# Mutating an antibody against a bacterial DUF6429 protein

The target is a DUF6429 domain-containing protein from bacteria.

Target sequence: MDEQDIDTDRIDEAVLALMFLTLHDLDRTSGTCRAWKTFDWDALGRLYEGGLINNPVGKAKSVVLTSAGRERCERLFHGLFCARRKASV

Starting antibody Fv, numbered sequentially along each chain: VH: QVQLQQSGPRLVRPSQTLSLTCAISGDSLTSLYPFLSWIRQSPSRGLEWLGRTVTNAKGRNYYAVSVKSRITVNPDTSRNQFTLQLNSVTPEDTALYYCARLKYLSKNSYYFEYWGQGTLVTVSS VL: QSALTQPASVSGSPGQSITISCTGTSSDVGNYDSVSWYQQHPDKAPKVLLYDVSKRPSGVSSRFSGSKSGNTASLTISGLQAEDQADYHCSSYAGDNTFVFGGGTKLTVL

Computed backbone of the complex, before any changes:
Amino acid sequence: MDEQDIDTDRIDEAVLALMFLTLHDLDRTSGTCRAWKTFDWDALGRLYEGGLINNPVGKAKSVVLTSAGRERCERLFHGLFCARRKASV
Amino acid sequence: QVQLQQSGPRLVRPSQTLSLTCAISGDSLTSLYPFLSWIRQSPSRGLEWLGRTVTNAKGRNYYAVSVKSRITVNPDTSRNQFTLQLNSVTPEDTALYYCARLKYLSKNSYYFEYWGQGTLVTVSS
Amino acid sequence: QSALTQPASVSGSPGQSITISCTGTSSDVGNYDSVSWYQQHPDKAPKVLLYDVSKRPSGVSSRFSGSKSGNTASLTISGLQAEDQADYHCSSYAGDNTFVFGGGTKLTVL
């Protein structure tokens, strides 16, 4: 059973970058915010284990991005999608 | 190409702290995170998984029951480095120490994708 | 004592097939399909051959195959070659984000 190597880092980067589009409830004291979490559960699990989001398991439609996760989310989004325009957060 | 480069002392006296560093370089320098595992090898016990760490301070780290009371976690995201600190060492901690990138595909789907070169550590008076 | 049991040594002649066993418990090999195999040449770090019992990373020869039945996983090397002479280690997920290894098997190619 030979499969191509799946680049989970690139998958998780894409998921985290797309969370930018649904960022809400910024907590300016902690630097955290929420984003909608309708993505692959294994990608969300890796982001949780890596400390970029809080536990995605639950009934809410959203997940909390840690301060590190928010910072990386913004950088990834700008790097992938904002080559021609400056984004504002 | 991902590379893992290890550094640290090769001789440690009993009761002291063993401190090893694993530096990650190559194409994954800009990735979100690597999950790094520490694994040691001795003739009497073979390969022994010690723990998994991540550079993000909010990341989740896990350690083998046999050593977790003696491990100090020091994430260093500014240098793409991971440090293992094992306190109160004894001659039983003499081993070849590896760091390895843990590939985490899904819950319960894991393997050690890339390994460092190994650092032989002797614990003796 | 290693958590997973492997034979200390196995041998075979070039062109033959050999199988290395890895026996755990219902708490690891028996409970999870998360067994991986590593090849280690002398003075070298281990290199992954298989994961999730039978899956091969890109670049690993199809001569390496894996299976599992109950608490025992197996690595099979077909078309044995001189460069296959090495130590072979199994590993399994053991629950709670922990991992266990076998004691290793020395393969000699005669």

However plausible, all structures and binding effects here are computed rather than measured.

## Trial 1: heavy-chain Tyr33Ile

Heavy-chain Tyr33, in CDR-H1, hydrogen-bonds to target Asp12 and rests against Arg46, Leu47, Gly50 and Leu52. How does Tyr33Ile look for binding?

Result: Poor; predicted binding deteriorates, and the starting design remains the incumbent, the best so far. No reliable pose emerges, but isoleucine has neither the ring nor the hydroxyl, and probably cannot span this site.

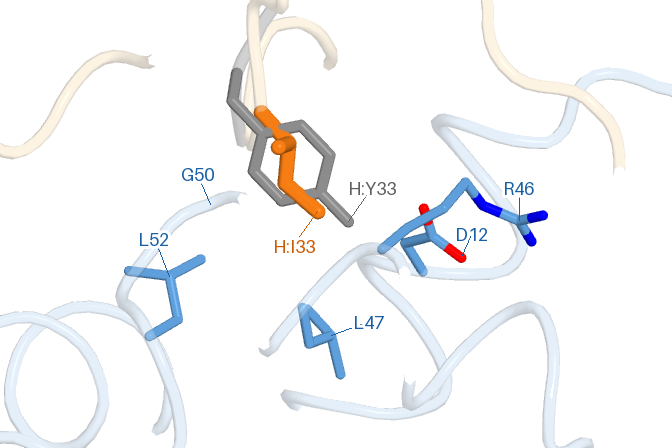
Heavy-chain Tyr33Ile, with the old side chain gray, the new one orange, and target Asp12, Arg46, Leu47, Gly50 and Leu52 blue. Dashes in these pictures mark polar contacts in a single prediction; a bond that most other predictions lack is treated as absent in the text.

## Trial 2: heavy-chain Arg60Lys/light-chain Lys55Ser

Heavy-chain Arg60, in CDR-H2, lies against target Tyr48 and Glu49, hydrogen-bonding to Tyr48 and pairing backbones with Glu49. Light-chain Lys55, in CDR-L2, has no consistent target contact. If we introduced Arg60Lys/Lys55Ser, should we expect improvement?

Result: No, expect a steep decline. The variant cannot be placed confidently. Lysine keeps the charge, so arginine's reach or flat guanidinium group may matter, although the light-chain mutation could also be responsible.

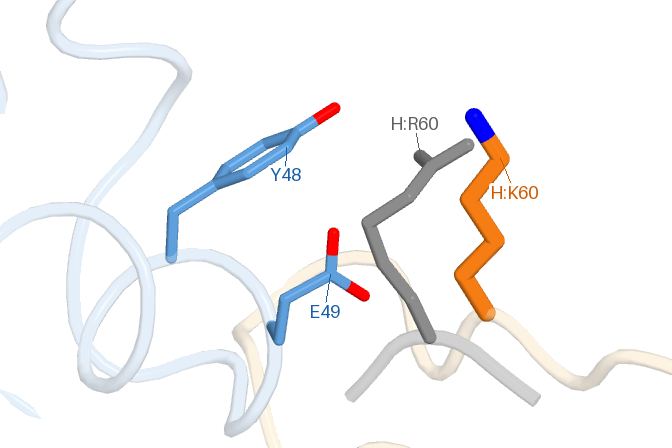
Heavy-chain Arg60Lys, overlaid on the earlier pose, with target Tyr48 and Glu49.

## Trial 3: heavy-chain Tyr33Phe/Arg52Gly

Tyr33Phe removes the hydroxyl that bonds to target Asp12, while Arg52Gly, in CDR-H2, replaces a residue salt-bridged to target Glu49. Claim: this variant is a better predicted binder than the incumbent. Agree or disagree?

Result: Disagree; it is predicted to bind far worse. Its pose is uncertain. Either missing polar interaction could explain the drop, and this trial cannot separate them.

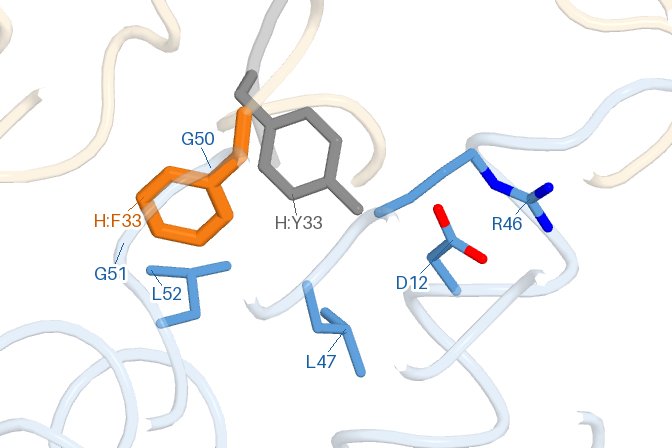
Heavy-chain Tyr33Phe, overlaid on the earlier pose, with target Asp12, Arg46, Gly50 and Leu52.

## Trial 4: heavy-chain Arg60Asp

Arg60Asp puts a short, acidic side chain where arginine meets target Tyr48 and Glu49. Is this variant predicted to be the better binder?

Result: No, predicted far worse. There is no dependable structure to inspect, but aspartate probably falls short of Tyr48 and repels Glu49.

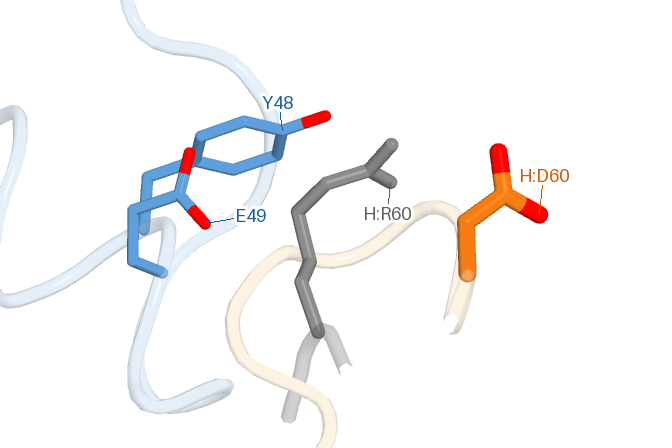
Heavy-chain Arg60Asp, overlaid on the earlier pose, with target Tyr48 and Glu49.

## Trial 5: heavy-chain Leu32Phe/Phe35Thr

In CDR-H1, Leu32 touches target Asp12, Glu13 and Leu52, while Phe35 covers target Glu49 and Gly50. How does Leu32Phe/Phe35Thr look for binding?

Result: Poor; computed binding weakens. Phe32 additionally reaches target Leu16, Leu47, Arg72 and Leu76, but Thr35 only grazes Glu49, and heavy-chain Arg60 loses its backbone bond to that glutamate. Loosening this patch may outweigh both the added packing and a new salt bridge from heavy-chain Lys103 to target Asp9.

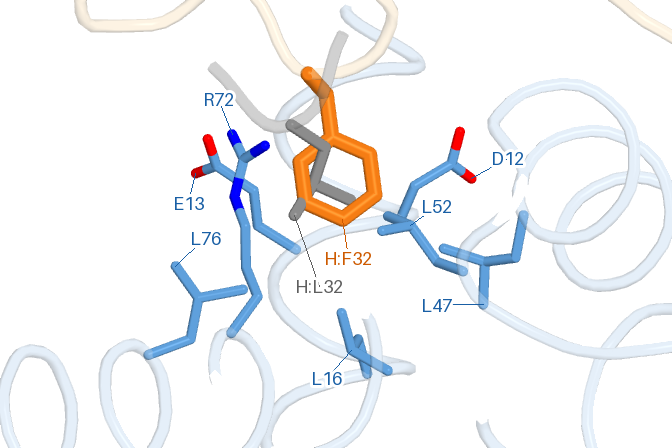
Heavy-chain Leu32Phe with target Asp12, Glu13, Leu16, Leu52, Arg72 and Leu76.

## Trial 6: heavy-chain Gly59Pro

Gly59, in CDR-H2, just brushes target Glu49, Gly50 and Gly51. If we introduced proline here, should we expect the binder to improve?

Result: No, expect a decline. The binding pose is unresolved. Proline restricts the backbone and may distort the loop that positions heavy-chain Arg60.

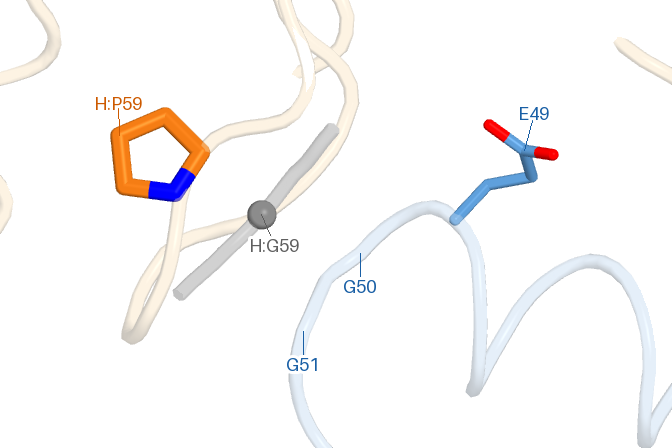
Heavy-chain Gly59Pro, overlaid on the earlier pose, with target Glu49, Gly50 and Gly51.

## Trial 7: heavy-chain Pro34Phe

Pro34, in CDR-H1, makes no lasting contact with the target. Claim: Pro34Phe beats the incumbent on predicted binding. Agree or disagree?

Result: Agree, it is predicted to bind better, and Pro34Phe is carried forward. Phe34 has no regular target contact either, and heavy-chain Asn56 stops packing against target Gly51, so contacts do not explain the gain. Replacing proline might let neighbouring Tyr33 and Phe35 settle more comfortably.

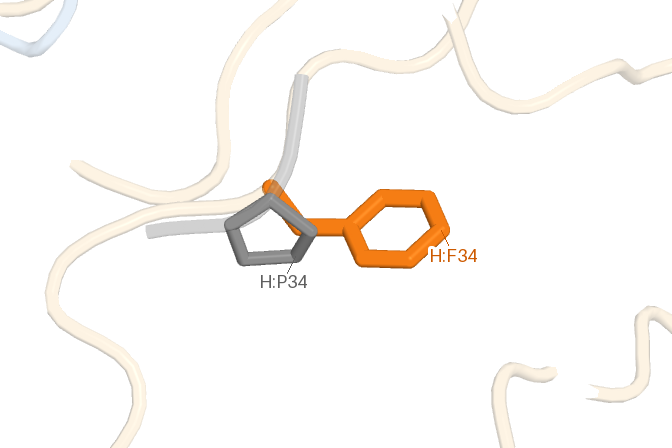
Heavy-chain Pro34Phe, with no target residue near enough to draw.

## Trial 8: heavy-chain Leu32Tyr/light-chain Lys55Arg

Heavy-chain Leu32 now nestles among target Asp12, Glu13, Leu16, Leu52 and Arg72, while light-chain Lys55 still lacks a steady partner. Is Leu32Tyr/Lys55Arg predicted to be the better binder?

Result: No, predicted worse. Tyr32 touches only target Glu13 and Leu76, and Arg55 remains unengaged. The larger, more polar tyrosine may fit leucine's site badly, though its effect is not isolated.

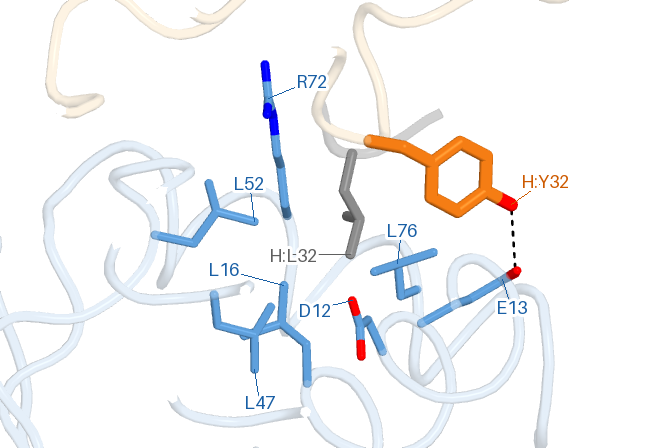
Heavy-chain Leu32Tyr with target Asp12, Glu13, Leu16, Leu52, Arg72 and Leu76.

## Trial 9: heavy-chain Tyr33Ala

Tyr33 still bonds to target Asp12 and lies against Arg46, Leu47, Gly50 and Leu52. How does alanine here look for binding?

Result: Very poor; modelled binding deteriorates sharply. Ala33 retains just a glancing contact with target Gly50. A methyl group presumably leaves the ring's space empty and cannot replace the hydrogen bond.

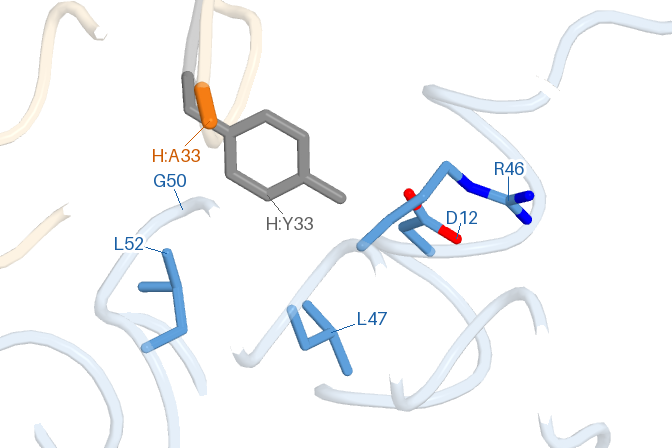
Heavy-chain Tyr33Ala with target Asp12, Arg46, Leu47, Gly50 and Leu52.

## Trial 10: heavy-chain Tyr33Asn/Ser106Lys

This pair replaces the same tyrosine, partner of target Asp12, along with CDR-H3 Ser106, which touches target Asp42. If we introduced both, should we expect improvement?

Result: No, expect weaker binding. Asn33 hydrogen-bonds to the backbone of target Arg46, Lys106 stays against Asp42, and the backbone of heavy-chain Lys107 gains a bond to that aspartate. These apparently cannot make up for tyrosine's packing and its link to Asp12.

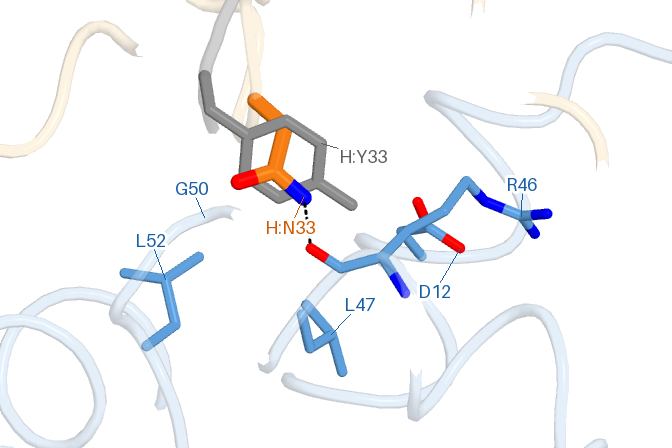
Heavy-chain Tyr33Asn with target Asp12, Arg46, Leu47, Gly50 and Leu52.

## Trial 11: heavy-chain Lys103His

Lys103, in CDR-H3, only skims target Thr8. Claim: Lys103His is a better predicted binder than the incumbent. Agree or disagree?

Result: Disagree; computed binding is far worse. No convincing pose emerges, and the faint original contact does not explain so large a drop. Lysine's charge may matter near target Asp9, since histidine is mostly neutral.

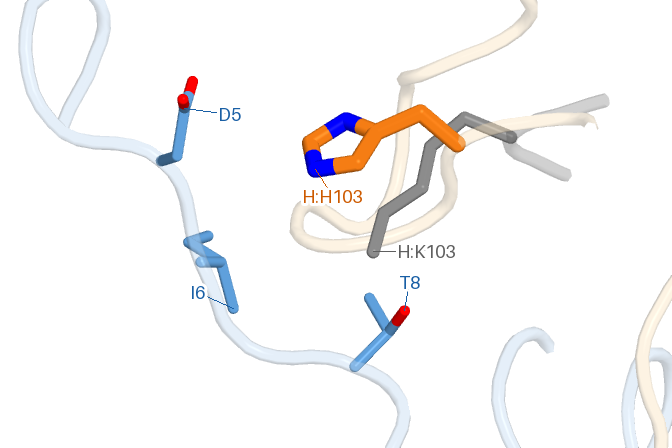
Heavy-chain Lys103His, overlaid on the earlier pose, with target Asp5, Ile6 and Thr8.

## Trial 12: heavy-chain Ser31Glu

Ser31, in CDR-H1, hydrogen-bonds through its backbone to target Arg72. Is Ser31Glu predicted to be the better binder?

Result: No, predicted far worse. Its placement is unreliable. Glutamate could in principle keep a backbone bond, so the trouble may be its bulk, or its charge near target Asp7, Asp9 and Glu13.

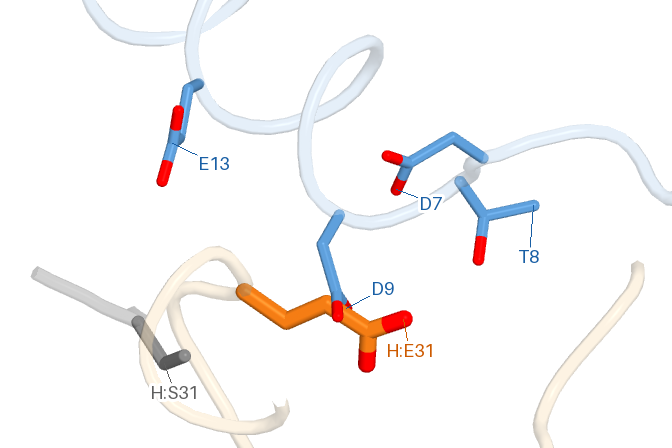
Heavy-chain Ser31Glu, overlaid on the earlier pose, with target Asp7, Thr8, Asp9 and Glu13.

## Trial 13: heavy-chain Arg52Gly

Arg52 forms a salt bridge with target Glu49. How does Arg52Gly look on its own?

Result: Very poor; predicted binding falls steeply, with no trustworthy pose. The missing salt bridge is the likely cause, though glycine may also loosen the loop. This mutation could account for trial 3, leaving the effect of Tyr33Phe unknown.

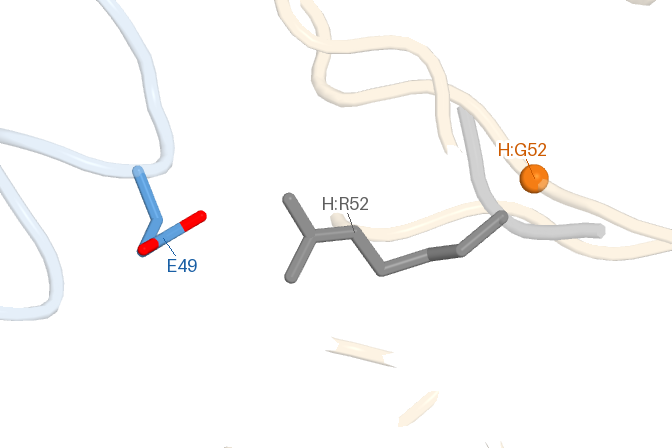
Heavy-chain Arg52Gly, overlaid on the earlier pose, with target Glu49.

## Trial 14: heavy-chain Lys58Asp/Glu113Gln

Lys58, in CDR-H2, leans on target Gly51, while Glu113, in CDR-H3, has no persistent target contact. If we introduced Lys58Asp/Glu113Gln, should we expect improvement?

Result: Yes, improvement is expected, and both mutations join the incumbent. Asp58 touches target Gly51 and Thr66. Target Arg72 gains hydrogen bonds to heavy-chain Asn56 and the Leu32 backbone, giving up the Thr30 backbone. Meanwhile, heavy-chain Tyr33 leaves target Leu47, and heavy-chain Tyr62 loses its bond to target Glu49. Reversing the charge at position 58 may help the loop approach Arg72, but neither mutation can be credited alone.

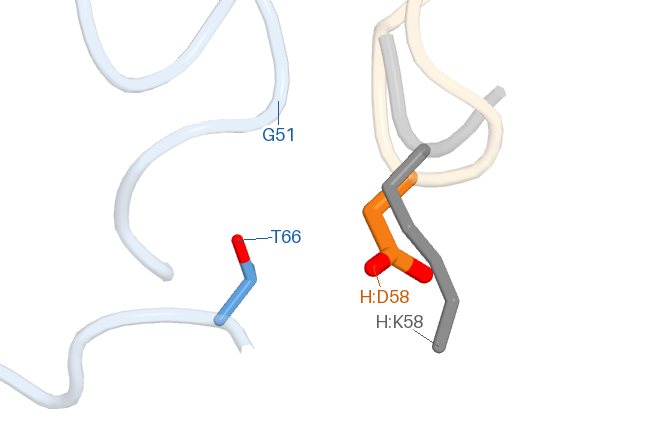
Heavy-chain Lys58Asp with target Gly51 and Thr66.

## Trial 15: heavy-chain Val54Arg/Leu105Gln

Val54, in CDR-H2, sits against target Gly50. Leu105, in CDR-H3, touches target Thr8 and bonds through its backbone to target Arg46. Claim: Val54Arg/Leu105Gln improves on the incumbent's predicted binding. Agree or disagree?

Result: Disagree; it is modelled to bind far worse. Arg54 finds no stable target contact, and Gln105 keeps only the backbone bond. Heavy-chain Asp58 loses its packing, the bond from heavy-chain Asn56 to target Arg72 disappears, and heavy-chain Lys103 ends up near the like charge of target Arg46. A bulky arginine may displace CDR-H2, though either mutation could contribute.

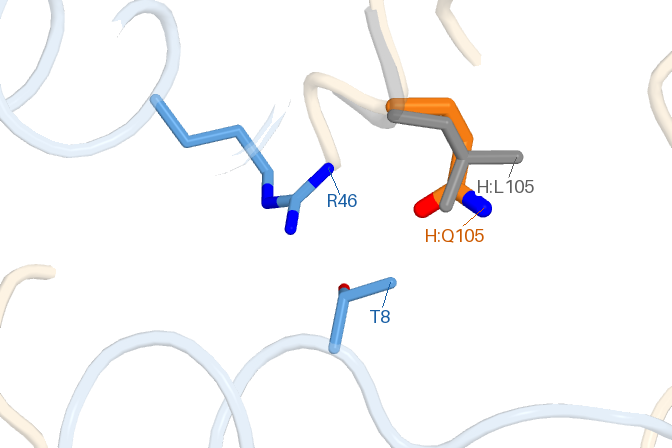
Heavy-chain Leu105Gln with target Thr8 and Arg46.

## Trial 16: heavy-chain Asp58Gln/light-chain Arg56His

Heavy-chain Asp58 contacts target Gly51 and Thr66, while light-chain Arg56, in CDR-L2, grazes target Glu3. Is Asp58Gln/Arg56His predicted to be the better binder?

Result: No, predicted worse. Gln58 hydrogen-bonds to target Thr66, Ser67 and the Ala68 backbone, His56 brushes target Met1 and Gln4, and heavy-chain Tyr62 regains its bond to target Glu49. However, target Arg72 loses its bonds to heavy-chain Leu32 and Asn56. Those may be worth more than the new ones, although removing a light-chain positive charge near the target's acidic N-terminus could also hurt.

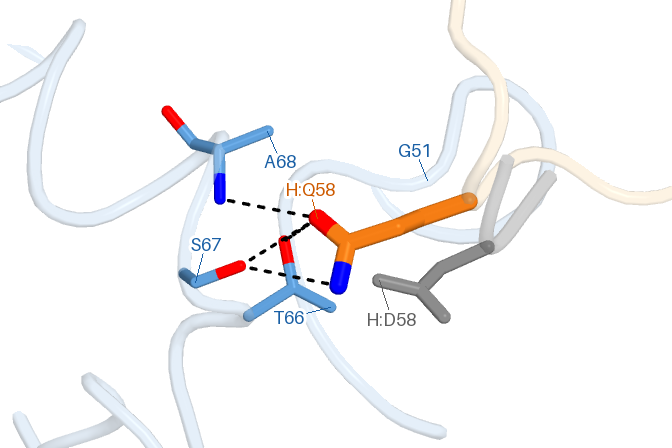
Heavy-chain Asp58Gln with target Gly51, Thr66, Ser67 and Ala68.

## The resulting design

The best design comes from trial 14 and carries heavy-chain Pro34Phe/Lys58Asp/Glu113Gln, with the light chain unchanged. It is predicted to bind far better than the start, with moderate confidence in the modelled interface.

Final sequences: VH: QVQLQQSGPRLVRPSQTLSLTCAISGDSLTSLYFFLSWIRQSPSRGLEWLGRTVTNADGRNYYAVSVKSRITVNPDTSRNQFTLQLNSVTPEDTALYYCARLKYLSKNSYYFQYWGQGTLVTVSS VL: QSALTQPASVSGSPGQSITISCTGTSSDVGNYDSVSWYQQHPDKAPKVLLYDVSKRPSGVSSRFSGSKSGNTASLTISGLQAEDQADYHCSSYAGDNTFVFGGGTKLTVL

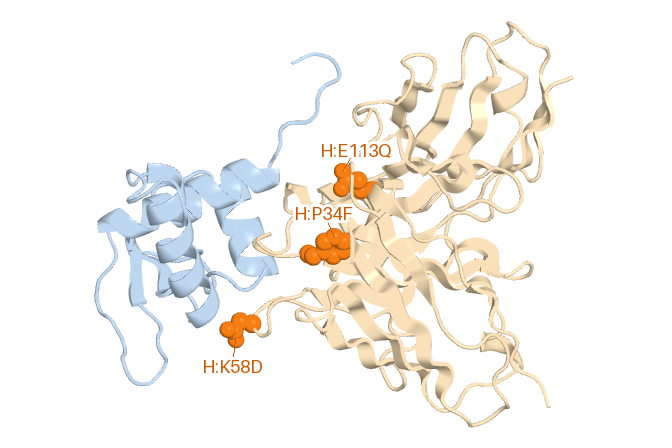
The final complex, with the target pale blue, the binder pale orange and side chains that differ from the start as orange spheres.

## What this target wants from a binder

The predictions favor a heavy-chain grip centred on target Arg46 to Leu52. Position 33 suits tyrosine, whose ring packs there while its hydroxyl reaches target Asp12. Target Glu49 is best served by arginines at heavy-chain positions 52 and 60, with aromatic Phe35 and Tyr104 alongside. Leu32, Val54 and Leu105 supply aliphatic packing, though these and Phe35 are tested only in paired mutations.

Around that core, the predictions favor positive charge from heavy-chain Arg101 and Lys103, both salt-bridged to target Asp9 in the final model, and hydrogen bonds to target Arg72 from heavy-chain Asn56 and the Leu32 backbone. They also prefer phenylalanine to proline at heavy-chain position 34, and Asp58 together with Gln113.

They argue against shrinking heavy-chain Tyr33, removing Arg52, swapping Lys103 for histidine, stiffening Gly59 with proline, or placing acids at positions 31 and 60. Charge apparently needs to match the local surface, and new contacts do not seem to repay the loss of these anchors.